# Minibinder edits against UPF0102 protein A2039_00135

The target was UPF0102 protein A2039_00135, from the Cyanobacteriota/Melainabacteria group.

Target sequence: MKQQNFLKGKAGENLAINFLEKQGFKIIEKNWRFSRMGELDIIAKDKNTLVFIEVKARSSNFFGNPLESVDEKKFNKIQKLAEIYLTKNPNIDFKDIRFDLIGILLKEKPEITYFKGVY

Starting binder sequence: MTEKSRETFFEILKLAQELARMIAKGELTPDEALQIIANTFPEAYNREDAESLLEGILELAREQ

All structures here were computed, so every effect on binding is a prediction, not a measurement.

## Mutant 1: S52Y

S52Y gave a large predicted gain and was carried forward. In binder helix 3, Ser52 had rested against only the target's Met37, whereas tyrosine also reached Phe34 and Ser35. The binder's Glu55 gained a hydrogen bond to Ser35 too. Covering this partly hydrophobic patch with more nonpolar surface probably helped.

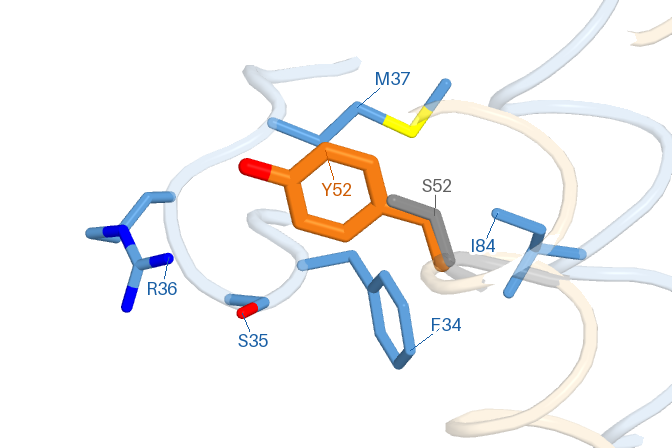
S52Y beside target Phe34, Ser35 and Met37, with the old side chain gray, the new one orange and target residues blue. In every panel, a dashed line is a polar contact in that particular model; only those that persist from model to model count as bonds in the text.

## Mutant 2: E59K

With E59K, predicted affinity fell below that of the best design so far. Glu59 in binder helix 3 had formed a salt bridge with target Lys88. Lysine still touched that residue, but presumably traded attraction for repulsion. The binder also lost Glu55's hydrogen bond to target Ser35 and Leu60's contact with target Thr87.

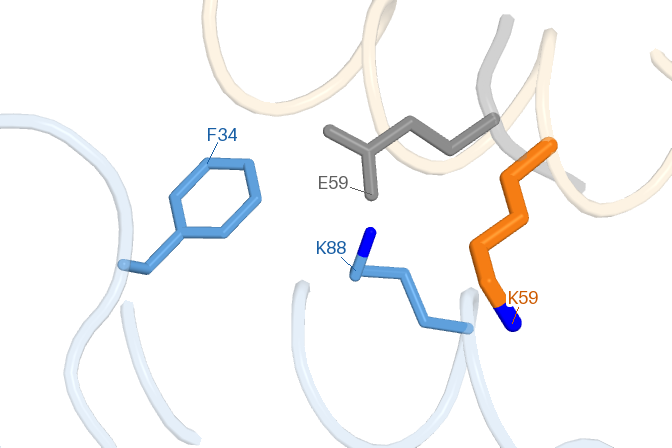
E59K with target Phe34 and Lys88.

## Mutant 3: F9I and Y52Q

Together, F9I and Y52Q were predicted to weaken binding greatly. Phe9 in binder helix 1 had nestled among target Gln79, Ala82, Glu83, Leu86 and Ile97, while Tyr52 covered the target's Phe34 patch. The mutant could not be placed reliably. Lost hydrophobic packing was a plausible cause, but neither edit could be singled out.

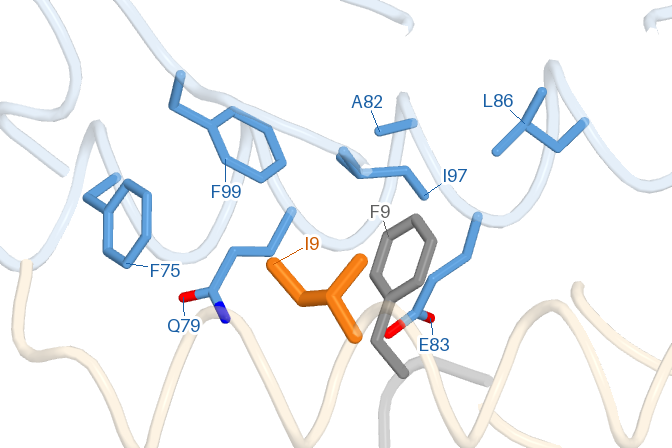
F9I among target Gln79, Ala82, Leu86 and Ile97.

## Mutant 4: I12Q and E55H

I12Q with E55H brought a large predicted loss. In binder helix 1, Ile12 had leaned on target Glu83, which glutamine only grazed, and the binder's Tyr45 stopped packing there too. In helix 3, His55 stayed against target Phe34 but lacked the hydrogen bond to Ser35. Either edit could have been responsible.

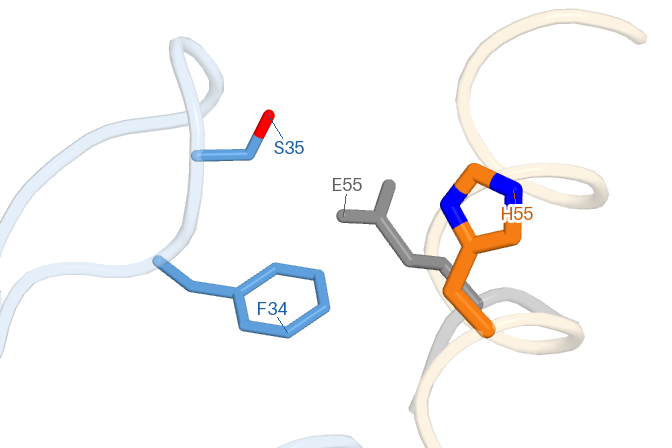
E55H next to target Phe34 and Ser35.

## Mutant 5: E55M

E55M left predicted affinity about unchanged and was not kept. Methionine preserved the contact with target Phe34 and gave up the hydrogen bond to Ser35. That bond therefore seemed dispensable, which cast suspicion on I12Q in mutant 4 without clearing histidine.

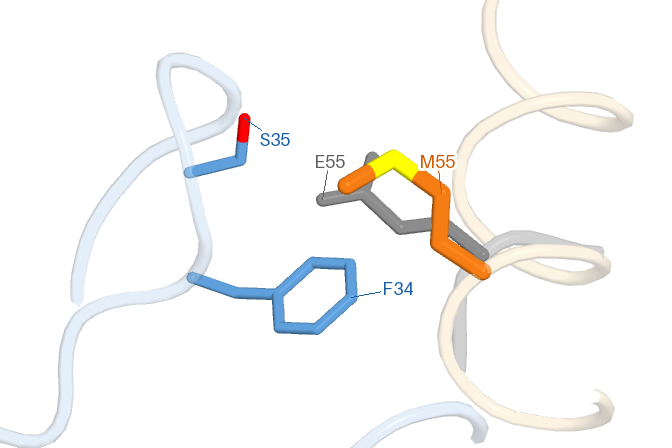
E55M next to target Phe34 and Ser35.

## Mutant 6: Q17Y

Q17Y was expected to hurt binding badly. Gln17 in binder helix 1 had lightly brushed target Leu86, Thr87 and Pro90. Tyrosine settled against Thr87 and the binder shifted. Despite new contacts for its Met1 and Phe9, Met1 lost target Ile97, Phe99 and a backbone hydrogen bond with Tyr119. The ring may have been too bulky for the earlier arrangement.

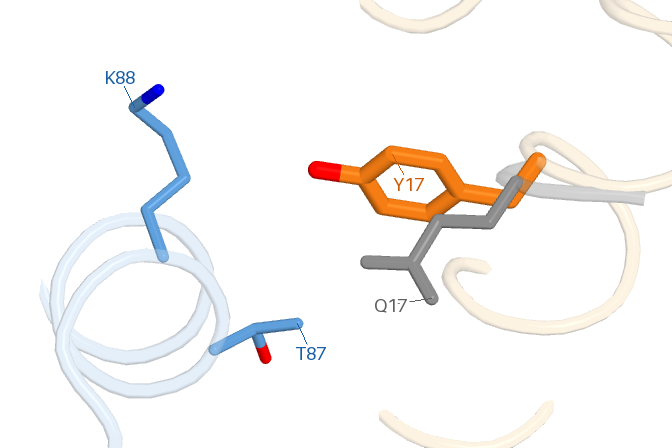
Q17Y near target Thr87 and Lys88, with the old binder laid onto the new pose.

## Mutant 7: F9K and L60V

The predicted effect of F9K plus L60V was strongly negative. Leu60 in binder helix 3 had lain against target Thr87 and Pro90, and Phe9 had occupied the site by target Leu86 and Ile97. No dependable arrangement emerged for the mutant. Burying lysine's charge would likely be costly, though the shorter valine may also have mattered.

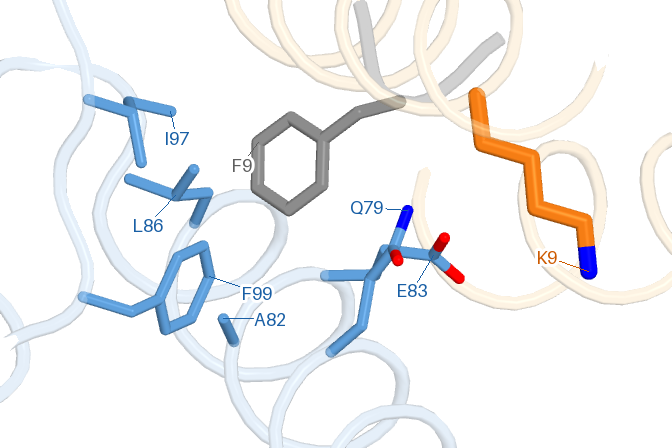
F9K among target Ala82, Glu83, Leu86 and Ile97.

## Mutant 8: S5N and F9N

Predicted affinity fell sharply with S5N and F9N, both in binder helix 1. Ser5 had only skimmed target Gln79, whereas Phe9 had been extensively packed. That made the missing ring the likelier cause, but the edits came together and the mutant's placement was uncertain.

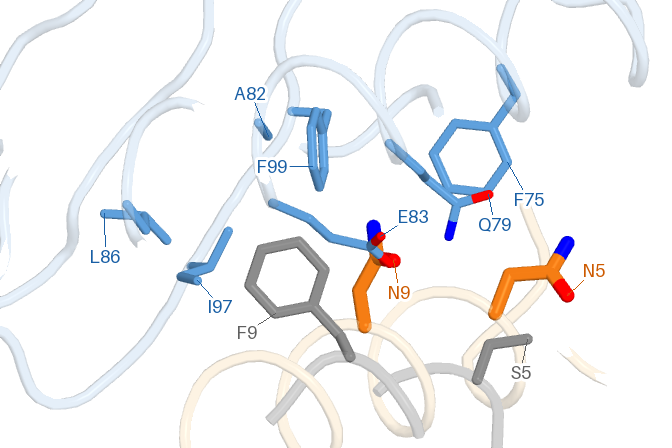
F9N and S5N near target Phe75, Gln79, Leu86 and Ile97.

## Mutant 9: D49K

D49K produced a large predicted loss. Asp49 in binder helix 3 had sat against target Lys80 and formed a salt bridge with it. After the charge reversal, the binder had no trustworthy position on the target, probably because lysine repelled the residue that aspartate had attracted.

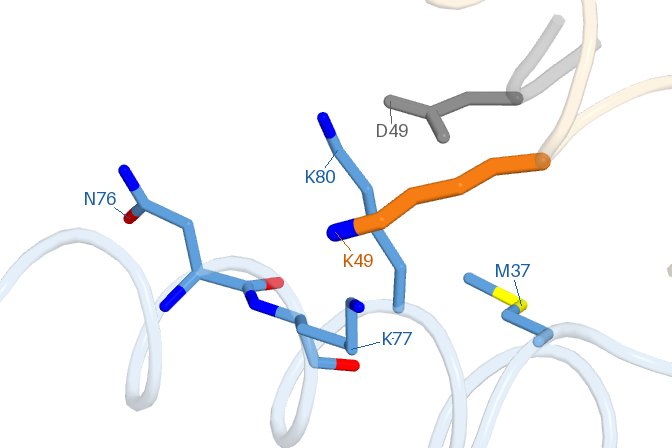
D49K near target Met37, Lys77 and Lys80, with the mutant laid onto the earlier design's pose.

## Mutant 10: F10R

F10R was predicted to weaken binding severely. Phe10 in binder helix 1 had pressed against target Phe94, Asp96 and Ile97. Arginine made only glancing contact with Lys95 and Asp96, and the binder's Met1 lost target Ile97. A flexible, charged side chain apparently could not replace the ring on this hydrophobic surface.

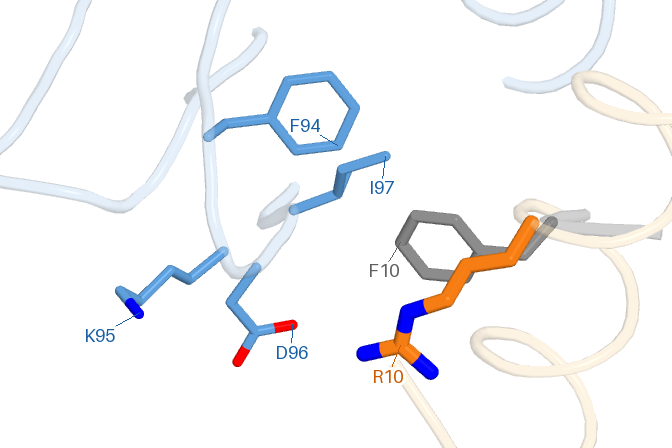
F10R with target Phe94, Lys95, Asp96 and Ile97.

## Mutant 11: F9Q

F9Q had a strongly negative predicted effect. As with the other replacements of binder Phe9, the complex could not be modeled with confidence, but this time the edit stood alone. The site formed in part by target Ala82, Leu86 and Ile97 appeared to need a large nonpolar side chain.

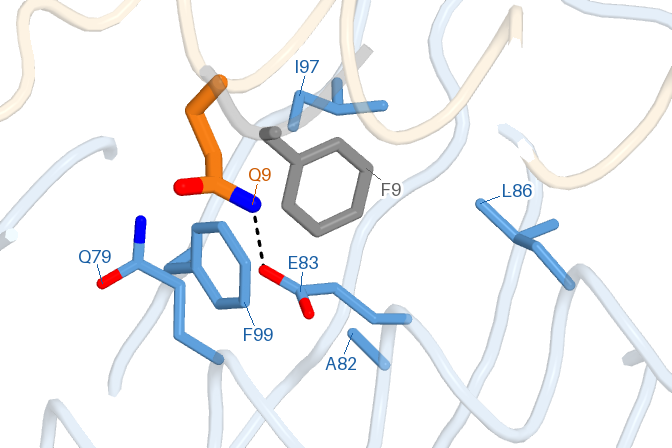
F9Q among target Gln79, Ala82, Leu86 and Ile97.

## Mutant 12: M1Y and A44Q

Combining M1Y and A44Q, both in binder loops, made predicted affinity fall steeply. Tyr1 kept methionine's contacts with target Ile97 and Phe99 and its backbone bond with Tyr119, while trading packing on Gln79 for Phe75 and Tyr119. Gln44 retained alanine's backbone hydrogen bond to target Lys80. The contacts did not explain the loss.

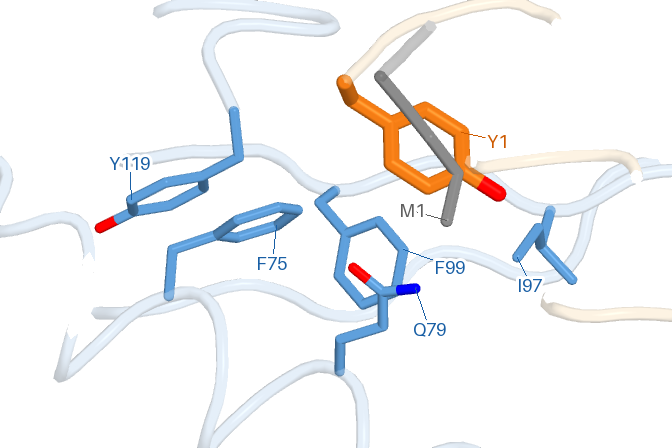
M1Y with target Phe75, Ile97, Phe99 and Tyr119.

## Mutant 13: R6P and L13R

R6P and L13R, in binder helix 1, were expected to hurt considerably. Pro6 touched target Asp96 without Arg6's salt bridge. Leu13 had contacted target Leu86 and Thr87, whereas arginine met Leu86, Pro90 and Phe94 and hydrogen-bonded to the Ile92 backbone. The binder's Lys4 also came close to target Lys80. The lost bridge, that repulsion or proline's strain on the helix could each have contributed.

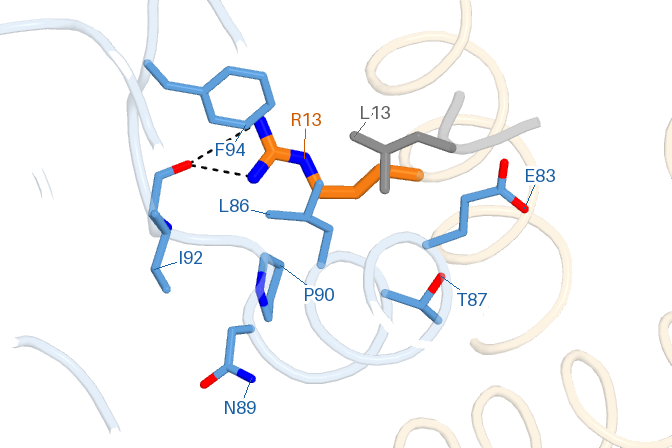
L13R near target Leu86, Pro90, Ile92 and Phe94.

## Mutant 14: A44D and G56Q

A large predicted loss followed A44D and G56Q. In the binder's loop, Asp44 lost the backbone hydrogen bond to target Lys80. In helix 3, Gln56 pressed on target Phe34, Ile84, Thr87 and Lys88, which glycine had hardly reached, while binder Glu55 and Leu60 lost contacts. Glutamine may have wedged the surfaces apart, although its effect was not isolated.

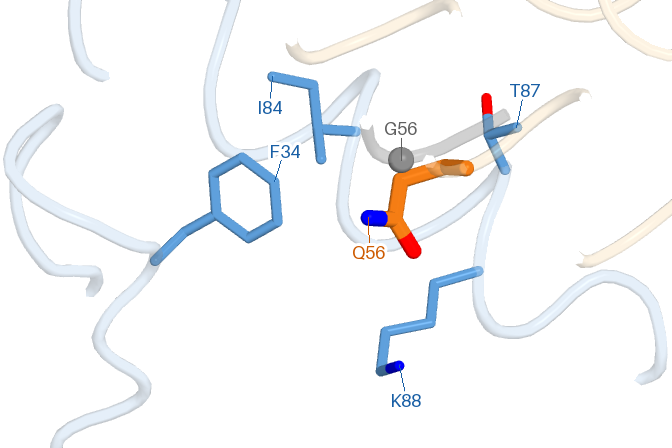
G56Q with target Phe34, Ile84, Thr87 and Lys88.

## Mutant 15: I12V and L13V

With I12V and L13V, predicted affinity rose above that of the best design so far, and both were carried forward. In binder helix 1, Val12 still met target Glu83, and Val13 kept target Leu86 while exchanging Thr87 for Glu83. The binder's Gln17 now lay against target Thr87 and Pro90 and hydrogen-bonded to the Leu86 backbone, although binder Tyr45 stopped packing on Glu83. The smaller pair perhaps let the helix seat more closely.

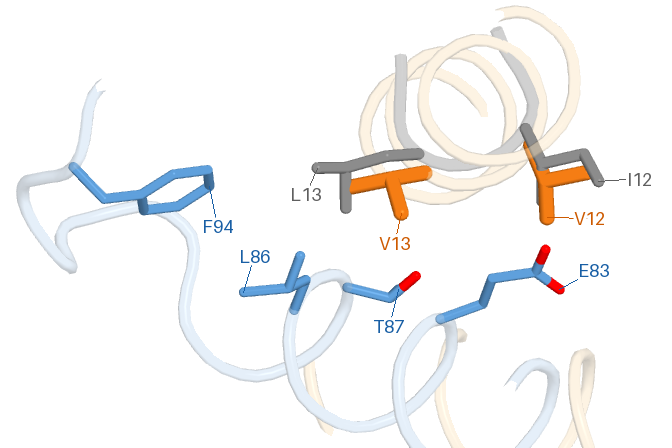
L13V and I12V beside target Glu83, Leu86 and Thr87.

## Mutant 16: Y52V

The predicted effect of Y52V was roughly neutral, so tyrosine stayed. Valine held on to target Phe34, Arg36 and Met37 but not Ser35. Arg36 also gained a backbone hydrogen bond from binder Glu48 and a salt bridge with binder Glu51. A smaller hydrophobic residue seemed sufficient, possibly aided by these new contacts.

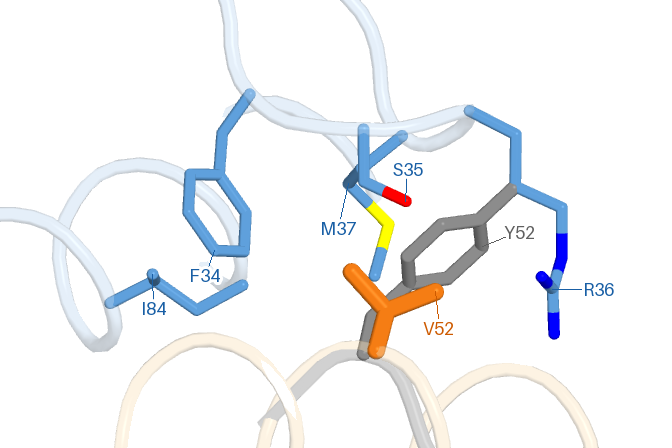
Y52V beside target Phe34, Ser35, Arg36 and Met37.

## What the predictions favored

The best design overall carried I12V, L13V and S52Y, with a large predicted gain over the start and a confidently modeled interface.

Final binder sequence: MTEKSRETFFEVVKLAQELARMIAKGELTPDEALQIIANTFPEAYNREDAEYLLEGILELAREQ

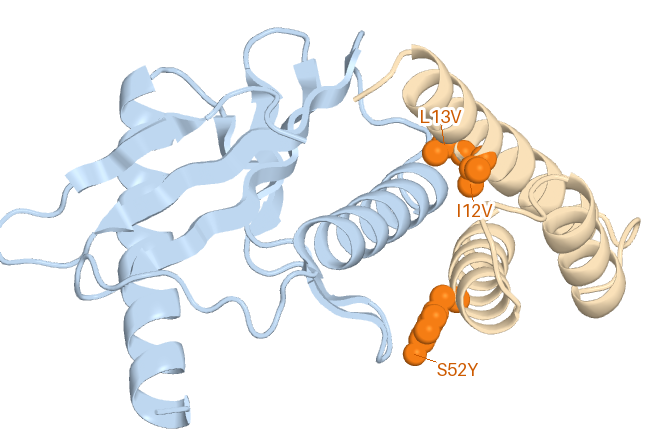
The final complex, with the target pale blue, the binder pale orange and side chains that differ from the start as orange spheres.

In binder helix 1, the predictions favored phenylalanines at 9 and 10 against target Leu86, Phe94 and Ile97, compact hydrophobic residues at 12 and 13, and glutamine at 17. In helix 3, they favored tyrosine or valine at 52 over target Phe34 and Met37, and acidic residues at 49 and 59 facing target Lys80 and Lys88. Binder position 55 accepted glutamate or methionine.

The predictions argued against polar replacements for either phenylalanine, lysines opposite the target's lysines, and a bulky ring at 17. Edits at binder positions 1, 5, 6, 44, 56 and 60 appeared only in pairs with predicted losses, so the case for leaving each alone was less certain.